User: The target is the energy transducer TonB from Hyphomonas sp.
Target sequence: MRIESACLALVLAVSGPAFAETHAGVPEDRETQPIAPPTPSYPMLAAYMKVSGRCDVHFNVDASGLTKDIQPVCTHQVFCKSARDAVGAVAFEPKMEGGRKVERRNVVYPLWYTVDNGMDPDSVNAWLAAKELIACSGYPIS
Starting binder: VPPNEPRATWDEDGRRVTVRSTASSDDEFASLAPGDEIDVAPGLDLRVLSVERRDDVWELRMERVA

Co-folded model of the target and the binder:
Amino acid sequence: MRIESACLALVLAVSGPAFAETHAGVPEDRETQPIAPPTPSYPMLAAYMKVSGRCDVHFNVDASGLTKDIQPVCTHQVFCKSARDAVGAVAFEPKMEGGRKVERRNVVYPLWYTVDNGMDPDSVNAWLAAKELIACSGYPIS
Amino acid sequence: VPPNEPRATWDEDGRRVTVRSTASSDDEFASLAPGDEIDVAPGLDLRVLSVERRDDVWELRMERVA
């Protein structure tokens, strides 16, 4: 018979207030962050063909938290509109510098599109991670 | 009249596929051209044979590369 219970209690109760908690608790310095994660719609052609993909969406966030100059690059053109629309629909908490809201330039946000095609998901994701990203074609939808 | 979803119809030997859609004319189809290859998944590459639009119906035909 054996009984064993080794435990090492790790500390850490709570933290005291860090800093800068006046005025609405906005920190003195903070990088931009999305208020909610972008949620792209899955393109129907890709869903029917069971195409998985990924995009890196390049953009700026202005001092009001709005996304600007959105330029996706994707493994497949079919995801381009979805990726642009997903980032465009989300507000960001603006970058803070010295307690002021400032523009953050050159943000990159990764988006992954995964569909069940009967293959091992980890293998598909590794394959997607290795694929080259290409510039999306222009398009507006009028 | 209920809208048709895009449909992918494979030939009997599984080497060619046709996709038709009335719901999208945009970046999904307009950027494709004959000879383009689409890496669907590991070990599944398709080559575009034709991309046609008649009225509001897109038709995309592809074949497996290997």
The structures and binding outcomes discussed here are all computed, and none has been measured in the laboratory. Tell me plainly whether R7D with E28Y helps or harms the binder's binding.

Expert: Harms, by prediction, so the start remains the running best. In the start, E28 sits in a loop against the target's P43 and L45, and its side chain hydrogen-bonds to L45's backbone. R7, on strand 1, only grazes the target's Y48. With both replacements the model can't place the binder reliably, so no new contacts can be read. Perhaps tyrosine's bulky ring suits E28's place poorly, but the pair isn't separated.

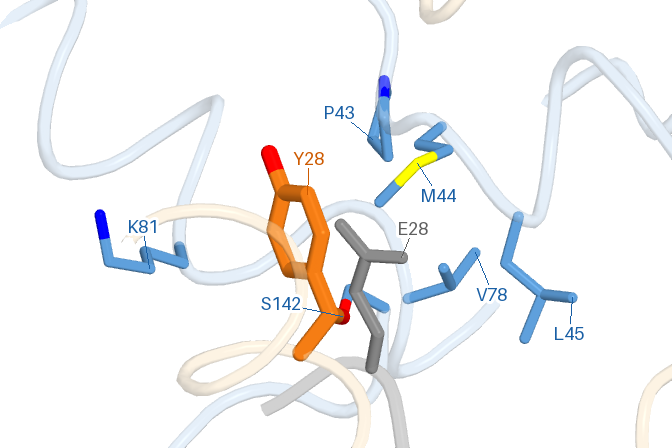
E28Y, with the old side chain in gray, the new one in orange and target residues, including P43 and L45, in blue. These views use one predicted model apiece and draw its polar contacts as dashes; only those that persist from model to model count as bonds in the text.

User: Does the variant with P6D, S25P and I38L hold on to the target more tightly?

Expert: Seemingly yes, and the predicted gain is large. All three replacements carry forward. I38, on strand 3, has no lasting contact with the target, whereas L38 rests against the target's L45, M49 and V51. Leucine's greasy side chain plausibly suits that nonpolar group. In the loops, P6 gives up its contact with the target's Y48 when it becomes D6, and position 25 touches nothing steadily before or after. The three arrive together, so the credit stays shared.

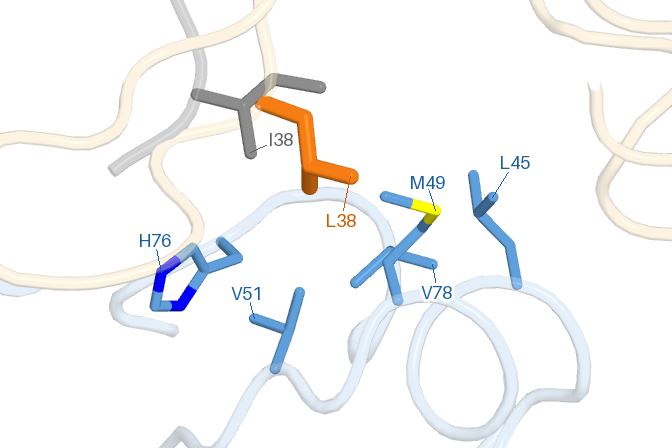
I38L beside the target's L45, M49 and V51.

User: Briefly: R7G plus A66Q, and binding?

Expert: Improves it, the model predicts, and both are kept. The contacts don't say why. R7 has no steady partner in the running best, and G7 merely brushes the target's Y48. Position 66, in the loop at the chain's end, stays clear of the target either way. The binder's F29 even loses its contact with Y48.

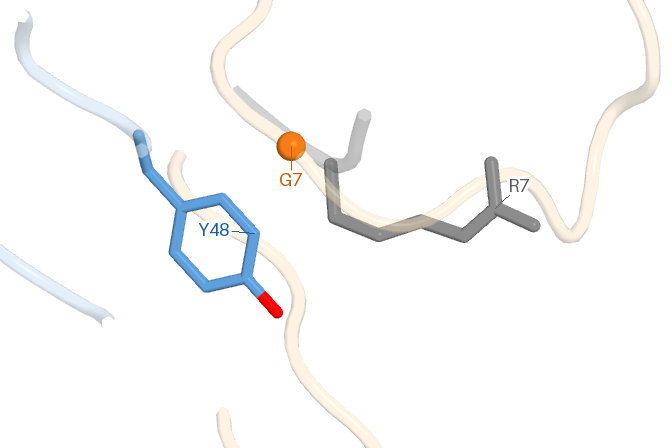
R7G beside the target's Y48.

User: If you tried S21V and D39E in the binder, what outcome for binding would you anticipate?

Expert: A steep decline, on the predictions, so neither is adopted. S21, on strand 2, hydrogen-bonds to the target's Y48 and lies against it; V21 loses the hydrogen bond but leans on both M44 and Y48. On strand 3, E39 keeps everything D39 has: a backbone hydrogen bond to the target's H76, contact with W127 and a salt bridge with K131. The binder's E28 loses touch with M44. Those changes look too small to explain the drop, though glutamate's extra length may fit less well.

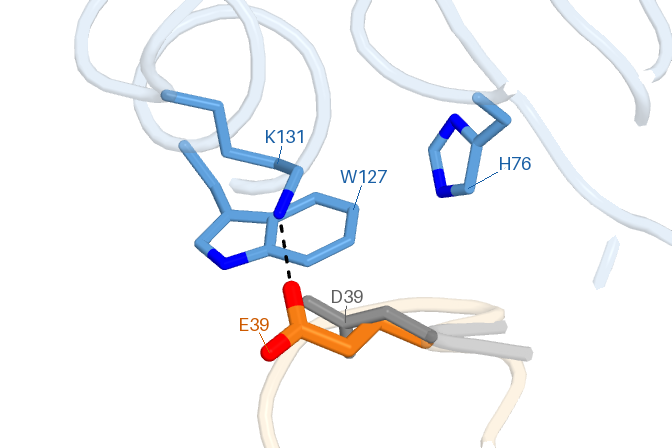
D39E beside the target's H76, W127 and K131.

User: I only have budget for variants that improve binding. Does A8I with A41W qualify?

Expert: It doesn't; predicted binding goes down sharply, and the running best stands. On strand 1, A8 skims the target's Y48 and M49, while I8 settles against Y48 alone. On strand 3, A41 lightly touches the target's N117, M119 and W127, while W41 presses on M119 only. Nearby, the binder's V17 and V19 both lose M49, and P42 loses M119. The added bulk may be displacing these neighbors, though the pair can't say which replacement is responsible.

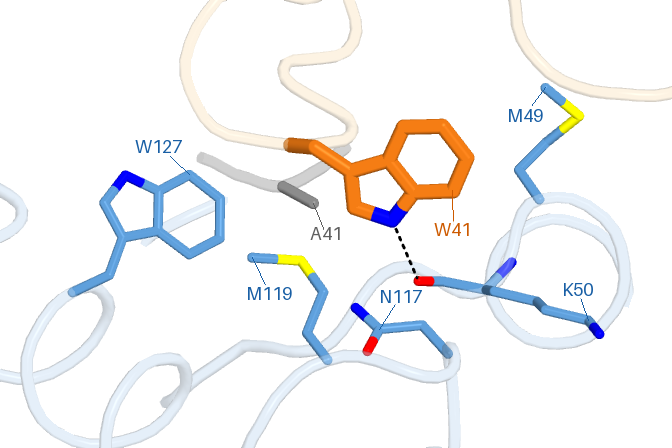
A41W beside the target's N117, M119 and W127.

User: Tell me plainly whether A8V with P42E helps or harms.

Expert: Harms, and badly, according to the model; both are dropped. V8 actually makes firmer contact with the target's Y48 and M49 than A8 does. P42, in a loop, lies against the target's M119 and W127, but E42 keeps only a light touch on W127. A charged side chain is plausibly a poor match for that largely nonpolar pair, although A8V may share the blame.

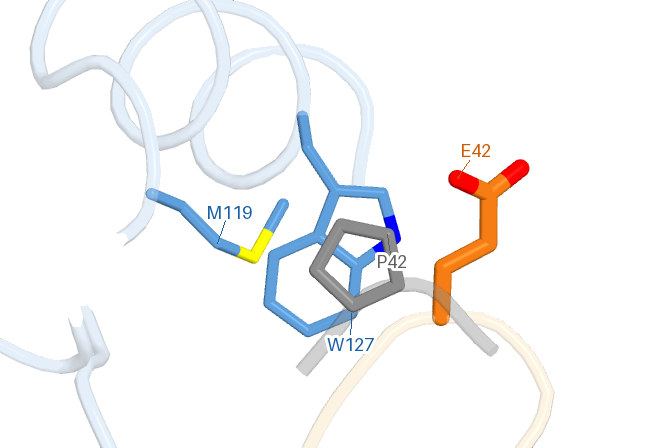
P42E beside the target's M119 and W127.

User: Does the binder grip more tightly with S21A and D45H?

Expert: Seemingly yes: the prediction is a plain improvement, and both replacements join the running best. Yet the contacts seem to point the other way. S21 gives up its hydrogen bond to the target's Y48, and A21 only grazes M44 and Y48. On strand 4, position 45 has no steady target contact as either aspartate or histidine. The source of the gain stays unexplained, but that hydrogen bond is evidently not essential in the model.

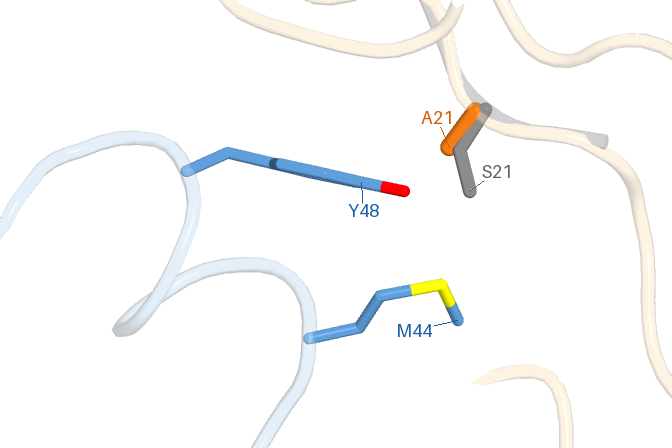
S21A beside the target's M44 and Y48.

User: Briefly: A21G, M62L and binding?

Expert: Impairs it, with a large predicted loss, so A21 and M62 stay. On strand 5, L62 keeps the contact M62 has with the target's M49. G21, on strand 2, loses the light touch on M44 and Y48, as glycine has no side chain to offer. Further off, the binder's W10 and V17 come away from M49, and E28 loses its hydrogen bond to L45's backbone. This wider loosening fits the decline, but doesn't show which replacement starts it.

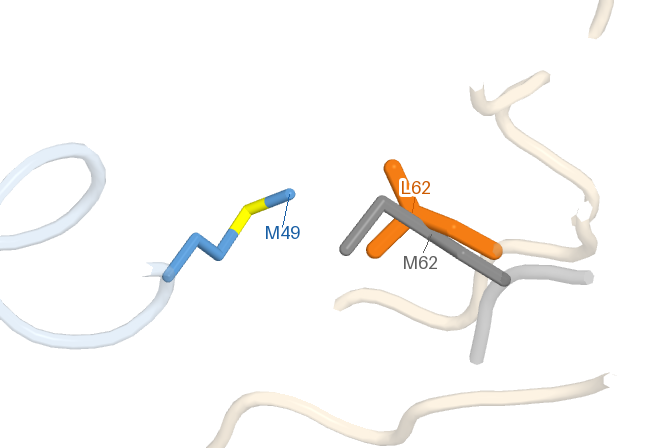
M62L beside the target's M49.

User: If you tried V19W, E28F and S31M together, what would you anticipate?

Expert: A marked decline, by prediction, and the running best is unchanged. In it, V19 on strand 2 rests against the target's Y48 and M49. In the loops, E28's side chain hydrogen-bonds to the backbones of M44 and L45, and S31 sits against P140. The model finds no dependable pose for the triple variant, so the new contacts are unknown. Tryptophan is far larger than valine and may not fit at position 19, but three replacements at once leave that open.

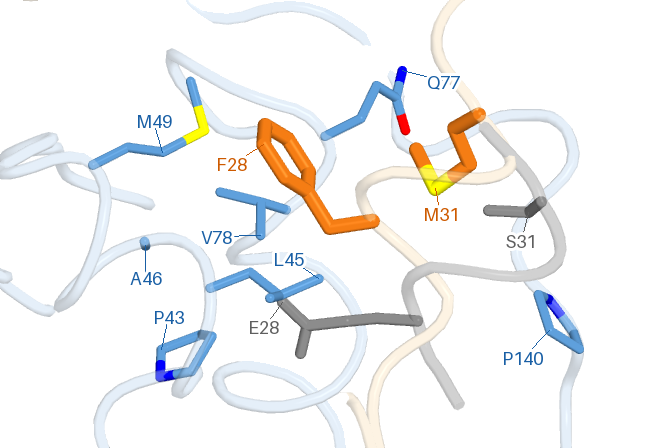
E28F and S31M near the target's P43, L45, V78 and P140.

User: My budget covers improvements only. Does V19I with F29A qualify?

Expert: It doesn't; the model expects much weaker binding, and neither is kept. Locally, little seems wrong: I19 still lies against the target's Y48 and M49, and A29, in its loop, still meets L45. But the whole pose shifts. The binder's W10 and V17 lose M49, and E28 trades its hydrogen bond to M44's backbone for one to K81's. Even isoleucine's small extra bulk may be unwelcome on strand 2, though F29A could equally contribute.

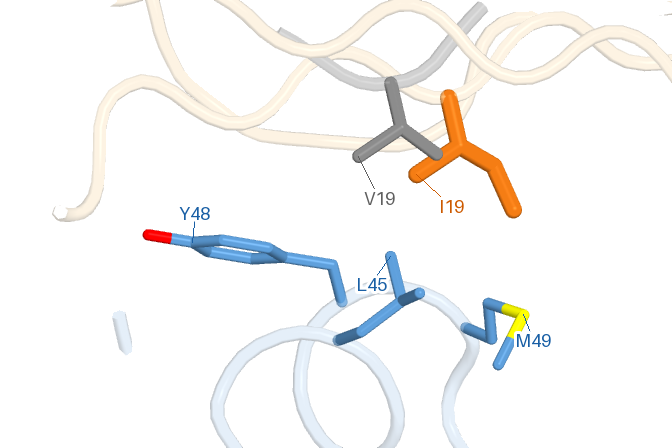
V19I beside the target's L45, Y48 and M49.

User: Tell me plainly: do R20E, E28M and D39N together help or harm?

Expert: Harm, severely, on the predictions, so all three are set aside. R20, on strand 2, only skims the target's Y48. E28 holds the backbones of M44 and L45 from its loop, and D39 on strand 3 forms a salt bridge with the target's K131. The modelled pose of the variant isn't trustworthy. Asparagine carries no charge, so N39 can't keep that salt bridge, which may be part of the loss.

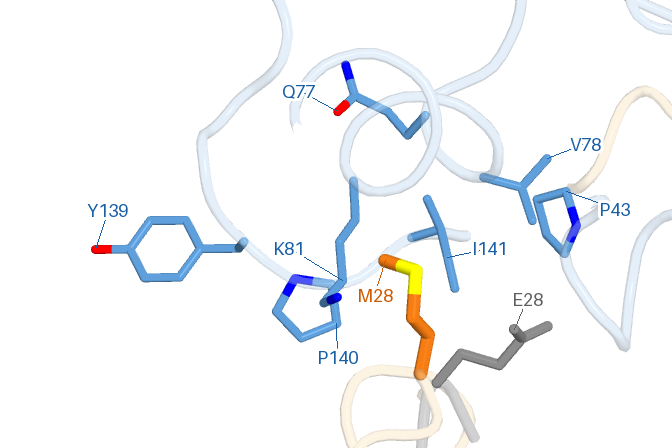
E28M, laid onto the earlier design's pose, near the target's P43, V78, K81 and P140.

User: Does the binder with A8I as its only replacement hold on more tightly?

Expert: Seemingly not; its predicted grip loosens greatly, and A8 stays. With nothing else altered, the fault lies with this replacement. I8 gains a firmer contact with the target's Y48 but no longer touches M49. Around it, the binder's W10 and L38 lose M49 and E28 loses its packing against L45, while D39 gains contact with K131. The larger side chain probably crowds strand 1 and costs more than it earns.

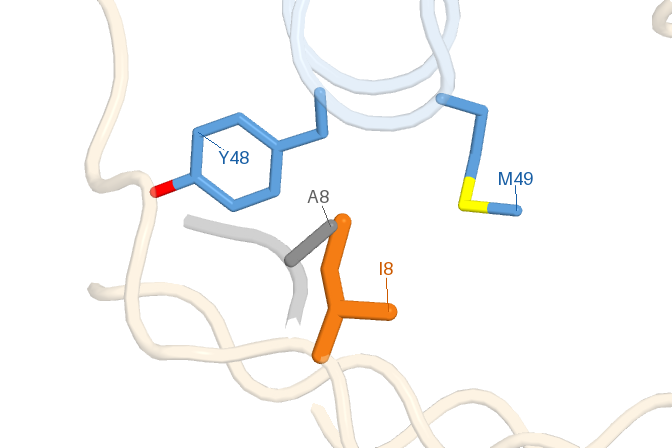
A8I beside the target's Y48 and M49.

User: Briefly: D6A, S31R and V40D, and binding?

Expert: Impairs it heavily, in the model's view; nothing carries over. D6 lies against the target's Y48 and S31 against P140, both from loops, while V40 on strand 3 rests on M49 and V51. The variant has no reliable pose. V40D puts a negative charge where a greasy side chain meets nonpolar partners, a likely cause, though the other two aren't ruled out.

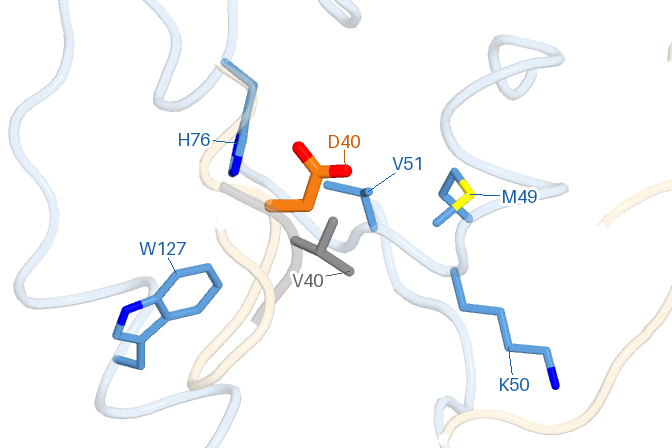
V40D, laid onto the earlier design's pose, near the target's M49 and V51.

User: If you tried F29T alone, what outcome for binding would you anticipate?

Expert: Essentially no change, by prediction, so F29 is retained. T29 still rests against the target's L45 from the loop. The binder's E28 loses its hydrogen bonds to the backbones of M44 and L45, and its packing on L45, but reaches Q77 instead. A21 gains M44, and D27 gains K81. The new contacts may roughly offset the lost ones.

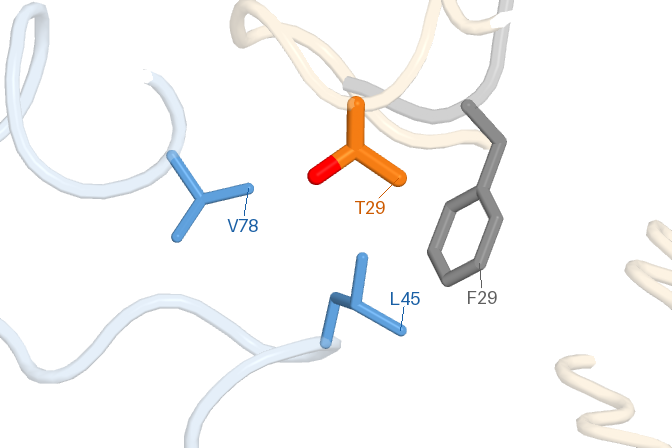
F29T, with the old binder laid onto the new pose, near the target's L45 and V78.

User: Only improvements fit my budget. Does L46V, on its own, qualify?

Expert: It qualifies; predicted binding goes up, and V46 joins the running best. As the sole replacement, it earns the credit. Position 46, on strand 4, only grazes the target's M49 before and after, so the benefit seems indirect. The binder's A8 now settles on Y48, and F29 reaches M44. Valine's smaller side chain may let its neighbors sit better.

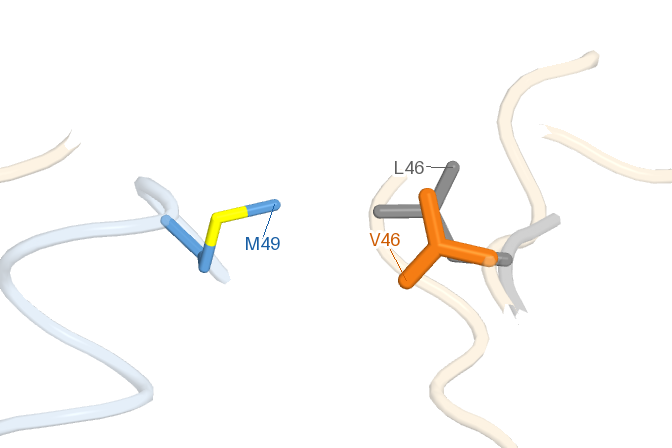
L46V beside the target's M49.

User: Tell me plainly whether E28Q, by itself, helps or harms.

Expert: Neither, really; the model predicts about the same binding, and E28 stays. Q28 gives up the contact with the target's P43 and the hydrogen bonds to the backbones of M44 and L45, leaving light touches on P43, V78, K81 and P140. The binder's A8 also loses Y48. Since glutamine is uncharged, a negative charge in this loop seems dispensable.

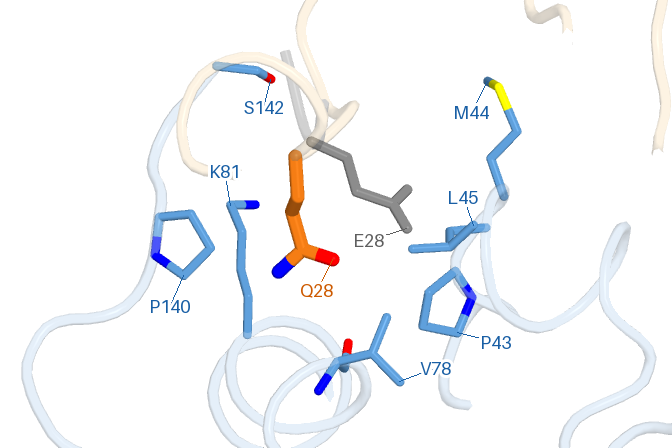
E28Q near the target's P43, M44, L45 and K81.

User: Does the variant with D6G, A8P and E28M grip more tightly?

Expert: Seemingly not; a large loss is predicted, and all three are rejected. G6 has no side chain with which to keep D6's contact with the target's Y48, and P8 only brushes Y48 and M49. M28 does find L45, V78 and P140. Elsewhere, though, the binder's W10 loses M49, F29 loses M44 and L38 loses L45. Weaker contact around Y48 may contribute, but the three effects can't be separated.

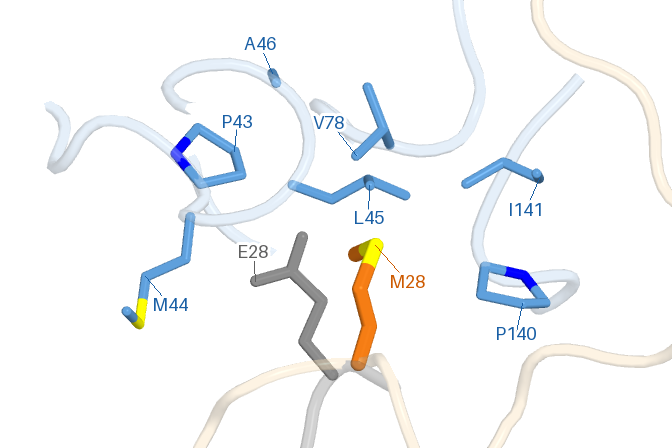
E28M near the target's L45, V78 and P140.

User: Briefly: D6Y with A41V, and binding?

Expert: Impairs it, the model predicts, so D6 and A41 remain. Y6 only skims the target's Y48, where D6 has a firmer contact. V41 keeps M119 and adds N117, and the binder's A21 gains M44. Tyrosine's larger ring may sit awkwardly at position 6, but A41V could also matter.

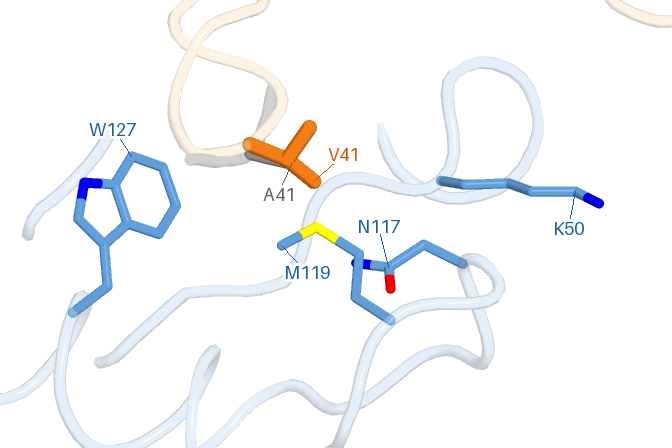
A41V beside the target's N117 and M119.

User: Which design is best overall, then?

Expert: The running best after L46V. It combines P6D, S25P, I38L, R7G, A66Q, S21A, D45H and L46V, is predicted to bind far better than the start, and has a confidently modelled interface.
Best design: VPPNEDGATWDEDGRRVTVRATASPDDEFASLAPGDELDVAPGLHVRVLSVERRDDVWELRMERVQ

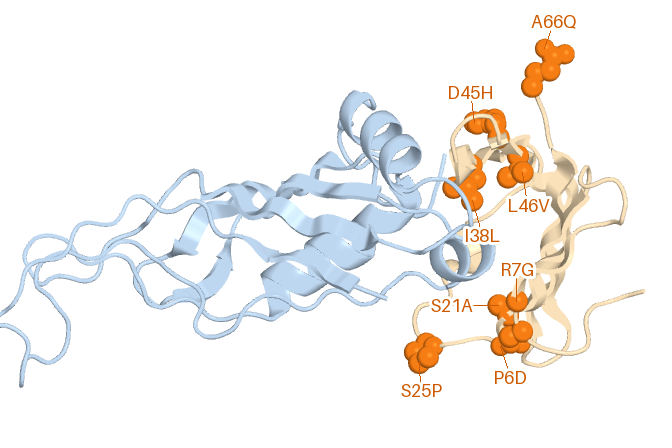
The whole complex, with the target in pale blue, the binder in pale orange and the side chains that differ from the start as orange spheres.

User: So what does this target want from a binder?

Expert: The predictions favor a greasy core around the target's M49, built from the binder's W10, V17, V19, L38, V40 and M62. L38 also reaches L45 and V51, and F29, L32 and L60 add nonpolar contact at L45. Keep the core side chains nonpolar and close to their present size: V19W, V19I and V40D appear only in losing groups, so the warning is reasonable but unproven.

Near Y48, position 8 wants to stay small. A8I alone is clearly harmful in the model, and valine and proline fare badly in company. Aspartate at 6 sits in the best design, while alanine, glycine and tyrosine there appear only in losing combinations. Alanine at 21 is favored over glycine or valine, again with other replacements present.

At the other edge, D39 meets H76, W127 and K131, and both glutamate and asparagine belong to losing groups, so aspartate is the safer choice. A41 and P42 cover M119 and W127; a small side chain at 41 and an uncharged one at 42 look prudent.

The loop is more forgiving in places: E28Q and F29T each leave predicted binding about level. Finally, L46V shows that a residue barely in contact can still matter, so a binder's supporting positions deserve attention too.